Researcher: The target is an RNA polymerase sigma-70 factor from Chitinophagaceae: MKEEGIISEDAYAVRLQQGDELAFRYVMDRYFAIITSFTKRILSDKAAAEDIAEEAFIKLWQHHVNVSTFQSIKAFLYITAKNGCLNQLRQEKNLERRHQDYTTRMDQEMNFIENEIIRAEVKAEIYKAVSLLPEKMQQVFRLGFIEGLPNREIARLLGISVNTIKAQKSRAMELVKEKLQGKDIYPLAIILLSLLNK

The starting antibody Fv, numbered sequentially along each chain, is: VH: EVQLVQSGAEVKKPGESLKISCKGSGYRFTRYAYGWVRQMPGKGLEWMGYINLVLSVIRYSEKFKVQVTISADKSISTAYLQWSSLKASDTAMYYCARKPLFKPEPQAYDVWGQGTLVTVSS VL: DIVMTQTPLSLSVTPGQPASISCRSSQSLLFSDGKSYLHWYLQKPGQSPQLLIYEASNRFSGVPDRFSGSGSGTDFTLKISRVEAEDVGVYYCMQDIQFPYTFGQGTKVEIK

Predicted structure:
Amino acid sequence: MKEEGIISEDAYAVRLQQGDELAFRYVMDRYFAIITSFTKRILSDKAAAEDIAEEAFIKLWQHHVNVSTFQSIKAFLYITAKNGCLNQLRQEKNLERRHQDYTTRMDQEMNFIENEIIRAEVKAEIYKAVSLLPEKMQQVFRLGFIEGLPNREIARLLGISVNTIKAQKSRAMELVKEKLQGKDIYPLAIILLSLLNK
Amino acid sequence: EVQLVQSGAEVKKPGESLKISCKGSGYRFTRYAYGWVRQMPGKGLEWMGYINLVLSVIRYSEKFKVQVTISADKSISTAYLQWSSLKASDTAMYYCARKPLFKPEPQAYDVWGQGTLVTVSS
Amino acid sequence: DIVMTQTPLSLSVTPGQPASISCRSSQSLLFSDGKSYLHWYLQKPGQSPQLLIYEASNRFSGVPDRFSGSGSGTDFTLKISRVEAEDVGVYYCMQDIQFPYTFGQGTKVEIK
């Protein structure tokens, strides 16, 4: 039995980022059936579900220069397919009961496709963006959003007013979102940031 | 019915321009790549290049890169192969073929046009 | 460029007998996804090529089960278990693992 020369998943992400069509074919082979199954479980119109899955891969190719890891490829595909399904549901217009049902199923499907690896990659990109902030803002971000301390406690630890903490948290969040804008993981990063900003 | 229909046979003189066509019907034209294959008289098949309408990419074999231009008009479901200046050595049969990108269709040239015979002589 | 070498270049077969065509590539056609990017085509006299086998061993829709493909990496075989009159023509292997895509020289199959 010939042992395969195993190329890491991140090597394919780098090749895809460079516009390599074989890397795109590899990604298609790995995820096309999974993404198609996801969209078909959400939408009753199976032809539309197939089109949305196909479009997610076309959009992945169109944005290939923005993808740096295989985890970001996976996140891009699921978020793009999810958004396509939501847009399709909105176009159907008479869906208040069906919209609630589909939202519940979509939340369940989102839990299925979310995994610790995707979450860890998106967190790493958030922390990388945080590392570009002024040092005081980094401390406020970490204490407030990562460690979850109330503003009063942060103010006490850093020796500054609660109003200053509120302003620093708001500005830090704005700058982090700005740094992530245009990245393929941006939609999932916004979801994770909103969960941090309770 | 899924098919590719090519333009008719051409008789040309050296130095003339030519654009031959390949029209797809019976399927979603923009979901495929379209390859051009040359077959010189009595010879085998040579891949010239393709236009991938899914990925918006055009690729050429280096042998043909400066000789021909590959293009498509999505609005009329037609792919093209074009010469700006024909040579006698361009005398051949030219096939177009489509290649699916998405499963479950096979990712190989699965539908071929009938061919366009190009004769270039003085 | 990947060179595709077919053997034999010509094959004369008694009807009902098996036929076997070999295709050898100058580089591996096995990609890290476990697939061999090798396809077989038949060009019947006066006709366009038609797909027989894709990815080394998968029979295309409508192709009789007497056609089978095997092999991986650099060595591939097309087998016809019982050659029929309609199987006459030129058989080509083709790789699409890297640009430019290349064909073998062709194997002409005739009936004795």

Where does it sit?

Modeller: On a helical target surface where Phe24, Met28, Ile58 and Trp61 lie among the charged Glu21, Arg25, Asp29, Asp51, Glu54 and Glu55. All structures and outcomes here are predictions, with nothing measured.

Researcher: The first round changes heavy-chain arginine 59 to asparagine and phenylalanine 102 to methionine. The arginine pairs with target Glu21; the phenylalanine touches target Met28, Phe32, Glu54 and Ile58.

Modeller: Computed binding goes down sharply, and no reliable pose emerges. Losing either the salt bridge or the ring could be responsible.

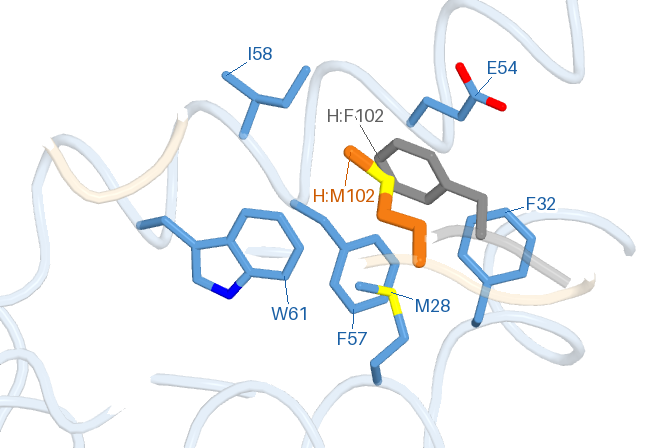
Heavy-chain phenylalanine 102 to methionine, old side chain gray and new orange, with target residues including Met28, Phe32 and Ile58 in blue. In every panel, a dashed line is a polar contact in that particular model; the text counts only contacts that most of the models share.

Researcher: What about light-chain tyrosine 37 to leucine and isoleucine 97 to leucine? The tyrosine rests against target Arg25, and the isoleucine grazes target Leu22.

Modeller: This is far superior by the score and becomes the running best. Light-chain Leu37 still meets target Arg25, now joined by heavy-chain Gln107 and light-chain Phe31, while light-chain Leu97 settles against target Leu22. Closer packing probably helps, though neither substitution can be credited alone.

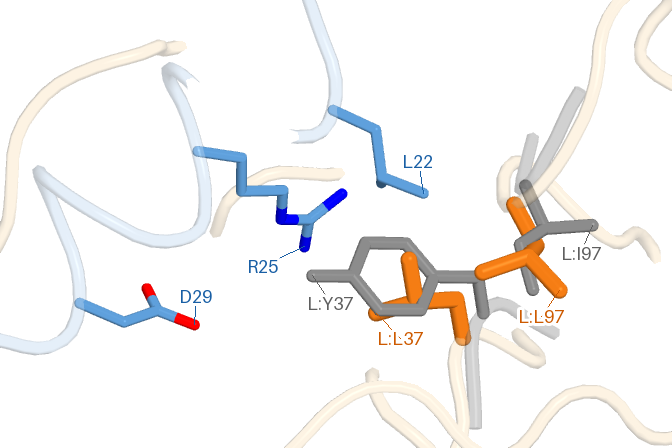
Light-chain tyrosine 37 to leucine and isoleucine 97 to leucine, with target Leu22, Arg25 and Asp29.

Researcher: On that background, take heavy-chain arginine 28 to lysine and light-chain leucine 37 to glutamine. The arginine bridges target Asp51 and Glu54; the leucine contacts target Arg25.

Modeller: Computed binding drops steeply. The lysine reaches only target Asp51, and the glutamine hydrogen-bonds to target Arg25. That bond may not repay the lost packing and salt bridge.

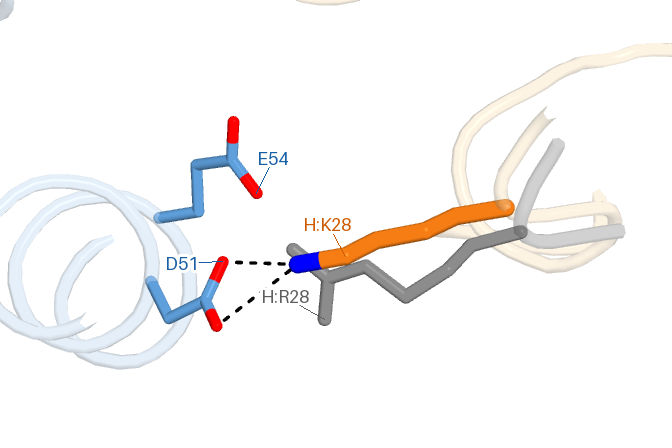
Heavy-chain arginine 28 to lysine, with target Asp51 and Glu54.

Researcher: And heavy-chain leucine 55 to valine with lysine 103 to arginine? The leucine touches target Phe24 and Trp61, with a backbone hydrogen bond to the latter; the lysine touches target Phe32.

Modeller: The pair is much inferior by the score. The pose shifts, the valine keeps only packing against target Trp61, and the arginine pairs with target Asp29 but approaches target Arg25. Shorter reach and repulsion are both plausible costs.

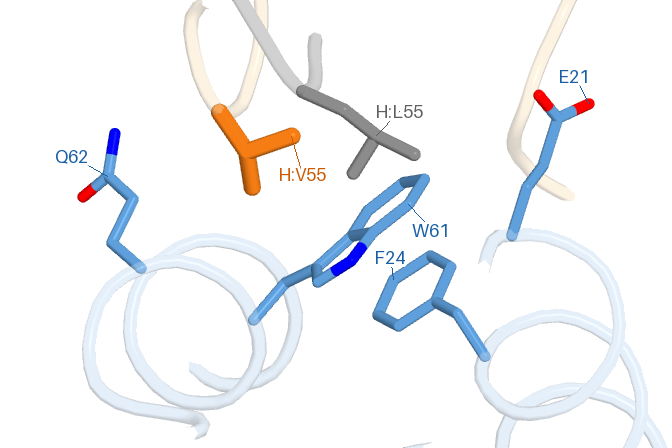
Heavy-chain leucine 55 to valine, with target Glu21, Phe24 and Trp61.

Researcher: Next are heavy-chain leucine 101 to phenylalanine and glutamine 107 to aspartate. The leucine brushes target Met28; the glutamine lies against target Arg25 and hydrogen-bonds to it.

Modeller: Computed binding is about level, so the running best stays. The ring contacts target Phe24 and Met28, and the aspartate forms a salt bridge with target Arg25. These contacts leave the lack of gain unexplained.

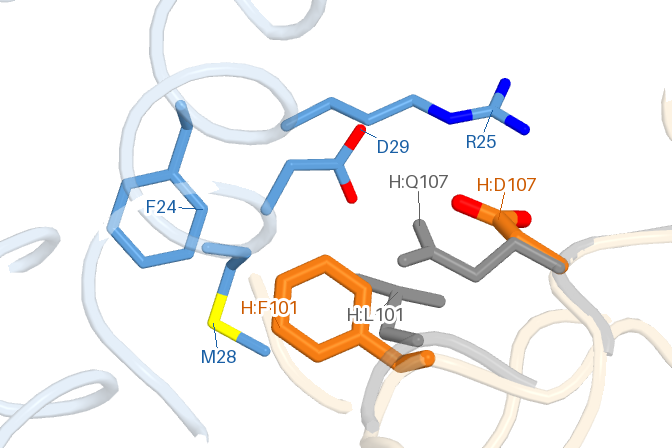
Heavy-chain leucine 101 to phenylalanine and glutamine 107 to aspartate, with target Phe24, Arg25 and Met28.

Researcher: How do heavy-chain arginine 28 to asparagine and light-chain leucine 37 to tryptophan fare? Again, the arginine holds target Asp51 and Glu54, and the leucine target Arg25.

Modeller: They are far inferior by the score. The asparagine finds no lasting partner. The tryptophan touches target Arg25, but heavy-chain Gln107 loses its hydrogen bonds there, suggesting crowding alongside the lost charge.

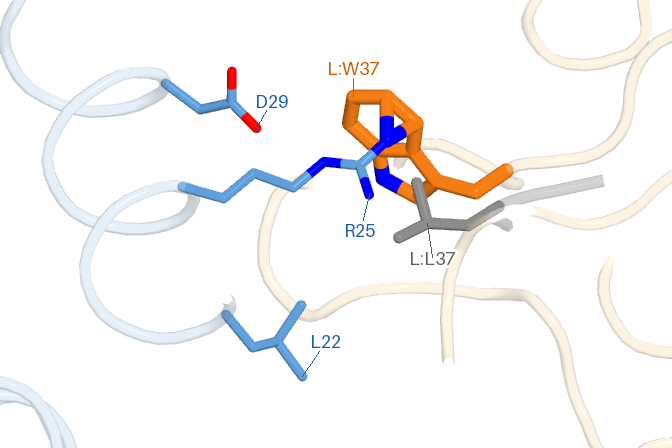
Light-chain leucine 37 to tryptophan, with target Leu22, Arg25 and Asp29.

Researcher: Consider heavy-chain leucine 55 to isoleucine, at target Phe24 and Trp61, with light-chain phenylalanine 99 to asparagine, at target Glu21.

Modeller: Computed binding goes down. The isoleucine touches target Glu21, Phe24 and Trp61 without the backbone hydrogen bond, and the asparagine makes no stable contact. Either loss could matter.

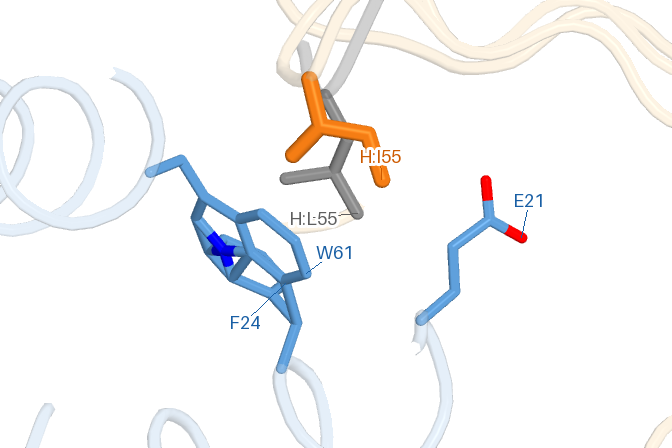
Heavy-chain leucine 55 to isoleucine, the old binder overlaid on the new pose, with target Glu21, Phe24 and Trp61.

Researcher: What of heavy-chain arginine 31 to histidine and light-chain glutamate 55 to lysine? The arginine pairs with target Glu54 and Glu55, the light-chain glutamate with target Arg25.

Modeller: By the score, that is inferior. The histidine offers just a hydrogen bond to target Glu54, and the lysine puts positive charge beside target Arg25. Poorer charge matching is the likely cause.

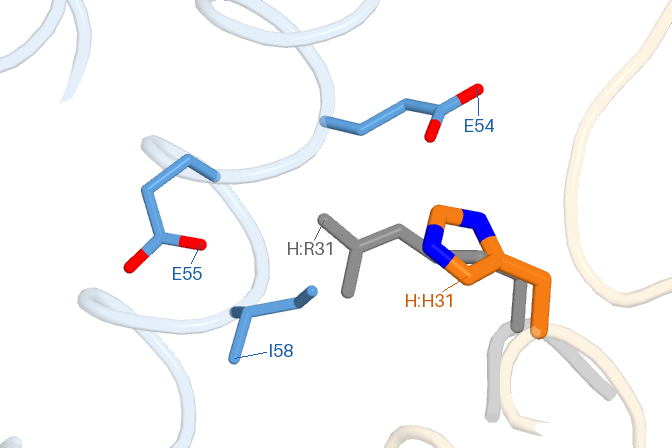
Heavy-chain arginine 31 to histidine, with target Glu54, Glu55 and Ile58.

Researcher: Then light-chain leucine 37 to threonine and phenylalanine 99 to methionine, where the old residues lean on target Arg25 and Glu21 respectively?

Modeller: Computed binding falls. Both replacements only skim those partners, and heavy-chain Gln107 lets go of target Arg25, which suggests looser packing.

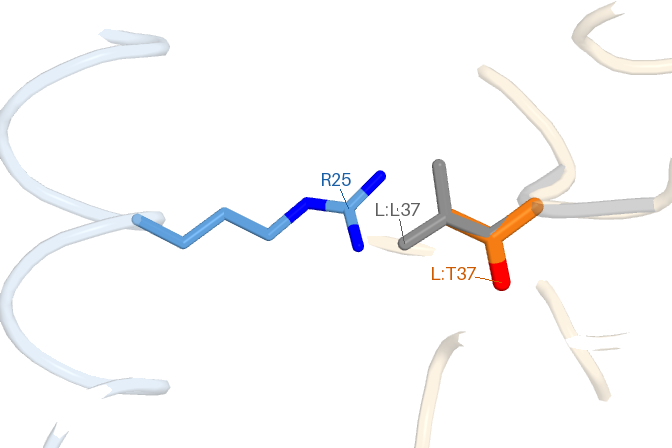
Light-chain leucine 37 to threonine, the old binder overlaid on the new pose, with target Arg25.

Researcher: Another round has heavy-chain valine 57 to phenylalanine and light-chain leucine 37 to glutamate. The valine touches target Glu21 and Trp61, the leucine target Arg25.

Modeller: It is greatly inferior by the score, with a pose too uncertain to show contacts. The ring may be too bulky, or the glutamate costly to bury.

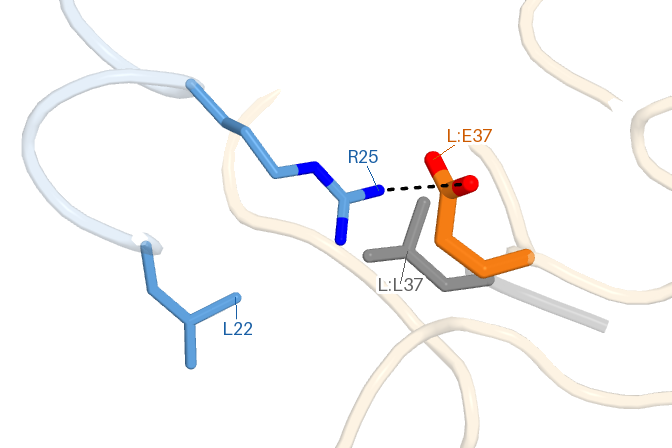
Light-chain leucine 37 to glutamate, with target Leu22 and Arg25.

Researcher: And heavy-chain leucine 55 to tyrosine, at target Phe24 and Trp61, plus light-chain serine 32 to valine, at target Tyr26?

Modeller: Computed binding goes down a long way. In a shifted pose, the valine touches target Tyr12 and Tyr26, while the tyrosine keeps only packing against target Trp61. Its ring may not fit the leucine's space.

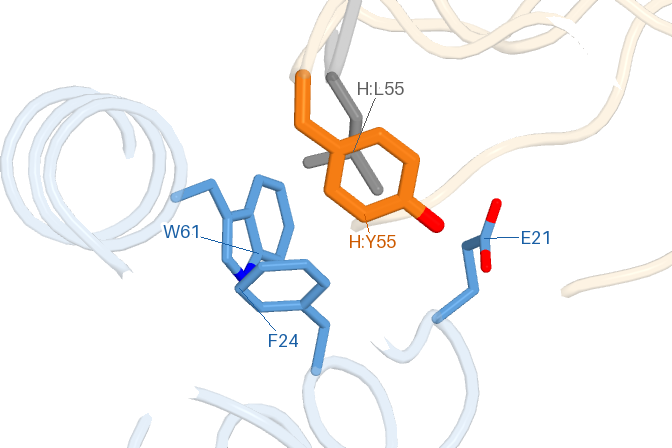
Heavy-chain leucine 55 to tyrosine, with target Glu21, Phe24 and Trp61.

Researcher: What about that same heavy-chain leucine 55 to alanine, with light-chain phenylalanine 31 to tyrosine? The phenylalanine contacts target Leu22, Arg25 and Tyr26.

Modeller: The result is far inferior by the score, and the pose moves. The alanine touches target Trp61 and makes a backbone hydrogen bond to target His64. The tyrosine meets target Glu4, Tyr12 and Leu22, hydrogen-bonding to the Leu22 backbone. These gains probably cannot replace the original packing.

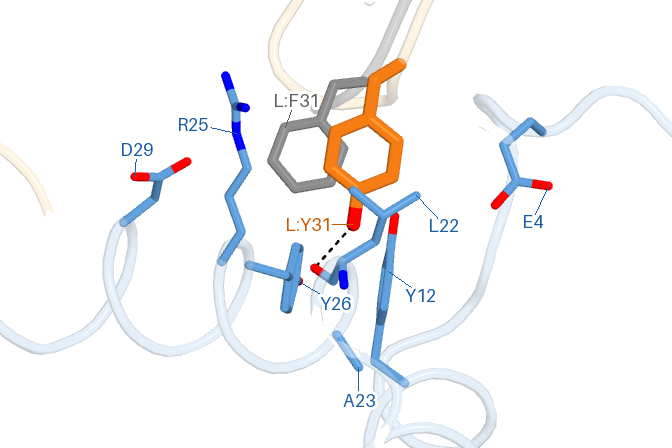
Light-chain phenylalanine 31 to tyrosine, with target Glu4, Tyr12, Leu22, Arg25 and Tyr26.

Researcher: Now take heavy-chain leucine 101 to valine and light-chain aspartate 33 to glutamate. The leucine grazes target Met28; the aspartate has no consistent partner.

Modeller: Computed binding goes up, making this the running best. The valine only brushes target Phe24 and Met28, and the glutamate target Ile6. The benefit may be indirect: heavy-chain Lys103 gains target Met28 and a salt bridge to target Asp29, while light-chain Leu30 reaches target Ile6.

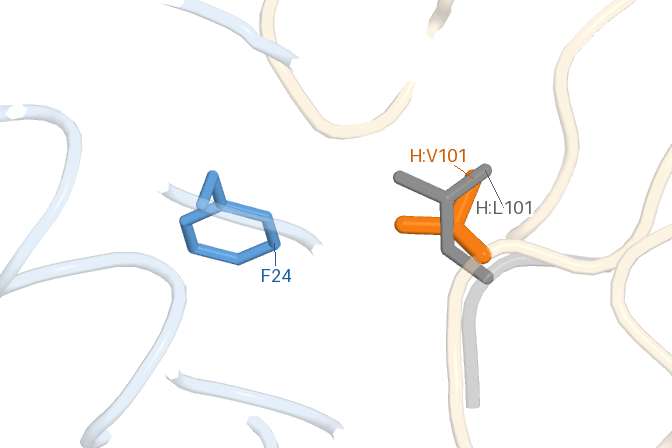
Heavy-chain leucine 101 to valine, with target Phe24.

Researcher: From there, how about heavy-chain arginine 31 to tyrosine and light-chain aspartate 96 to lysine? The arginine bridges target Glu54 and Glu55; the aspartate pairs with target Arg25.

Modeller: Computed binding goes down heavily. The tyrosine touches and hydrogen-bonds to target Glu54, and the lysine finds no stable partner. The missing salt bridges probably explain it.

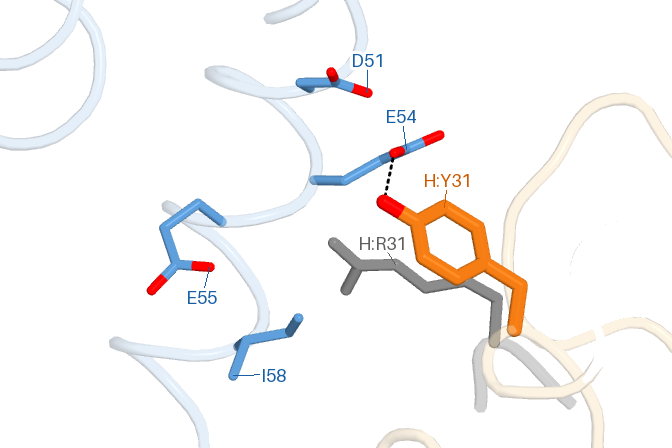
Heavy-chain arginine 31 to tyrosine, with target Asp51, Glu54 and Glu55.

Researcher: Which design ranks highest overall?

Modeller: The one carrying heavy-chain Val101 and light-chain Glu33, Leu37 and Leu97. It is far superior to the start by the score, with a confidently predicted interface: VH: EVQLVQSGAEVKKPGESLKISCKGSGYRFTRYAYGWVRQMPGKGLEWMGYINLVLSVIRYSEKFKVQVTISADKSISTAYLQWSSLKASDTAMYYCARKPVFKPEPQAYDVWGQGTLVTVSS VL: DIVMTQTPLSLSVTPGQPASISCRSSQSLLFSEGKSLLHWYLQKPGQSPQLLIYEASNRFSGVPDRFSGSGSGTDFTLKISRVEAEDVGVYYCMQDLQFPYTFGQGTKVEIK

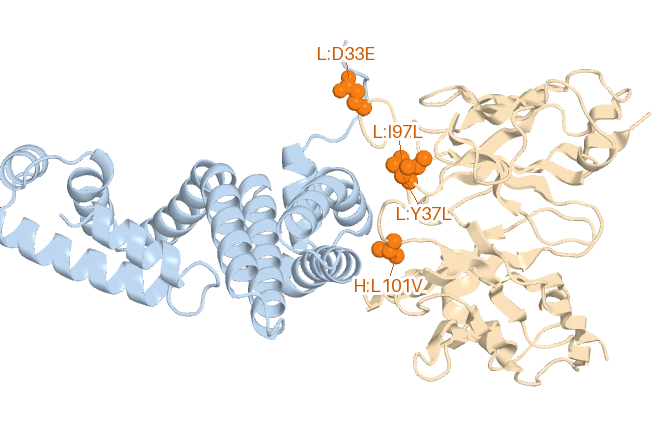
The final complex, target pale blue and binder pale orange, with side chains that differ from the start as orange spheres.

Researcher: So what does this target want?

Modeller: Substitutions come in pairs, so individual preferences are inferred. The predictions favor heavy-chain arginines at 28, 31 and 59 facing the target's acidic residues, with heavy-chain Leu55 and Phe102 covering its hydrophobic patch. Around target Arg25, they favor acids at light-chain 55 and 96 and a medium, nonpolar leucine at light-chain 37. Light-chain Phe31, Leu97 and Phe99 supply nearby packing. They disfavor removing or reversing those charges, reshaping heavy-chain Leu55, and putting aromatic or polar side chains at light-chain 37.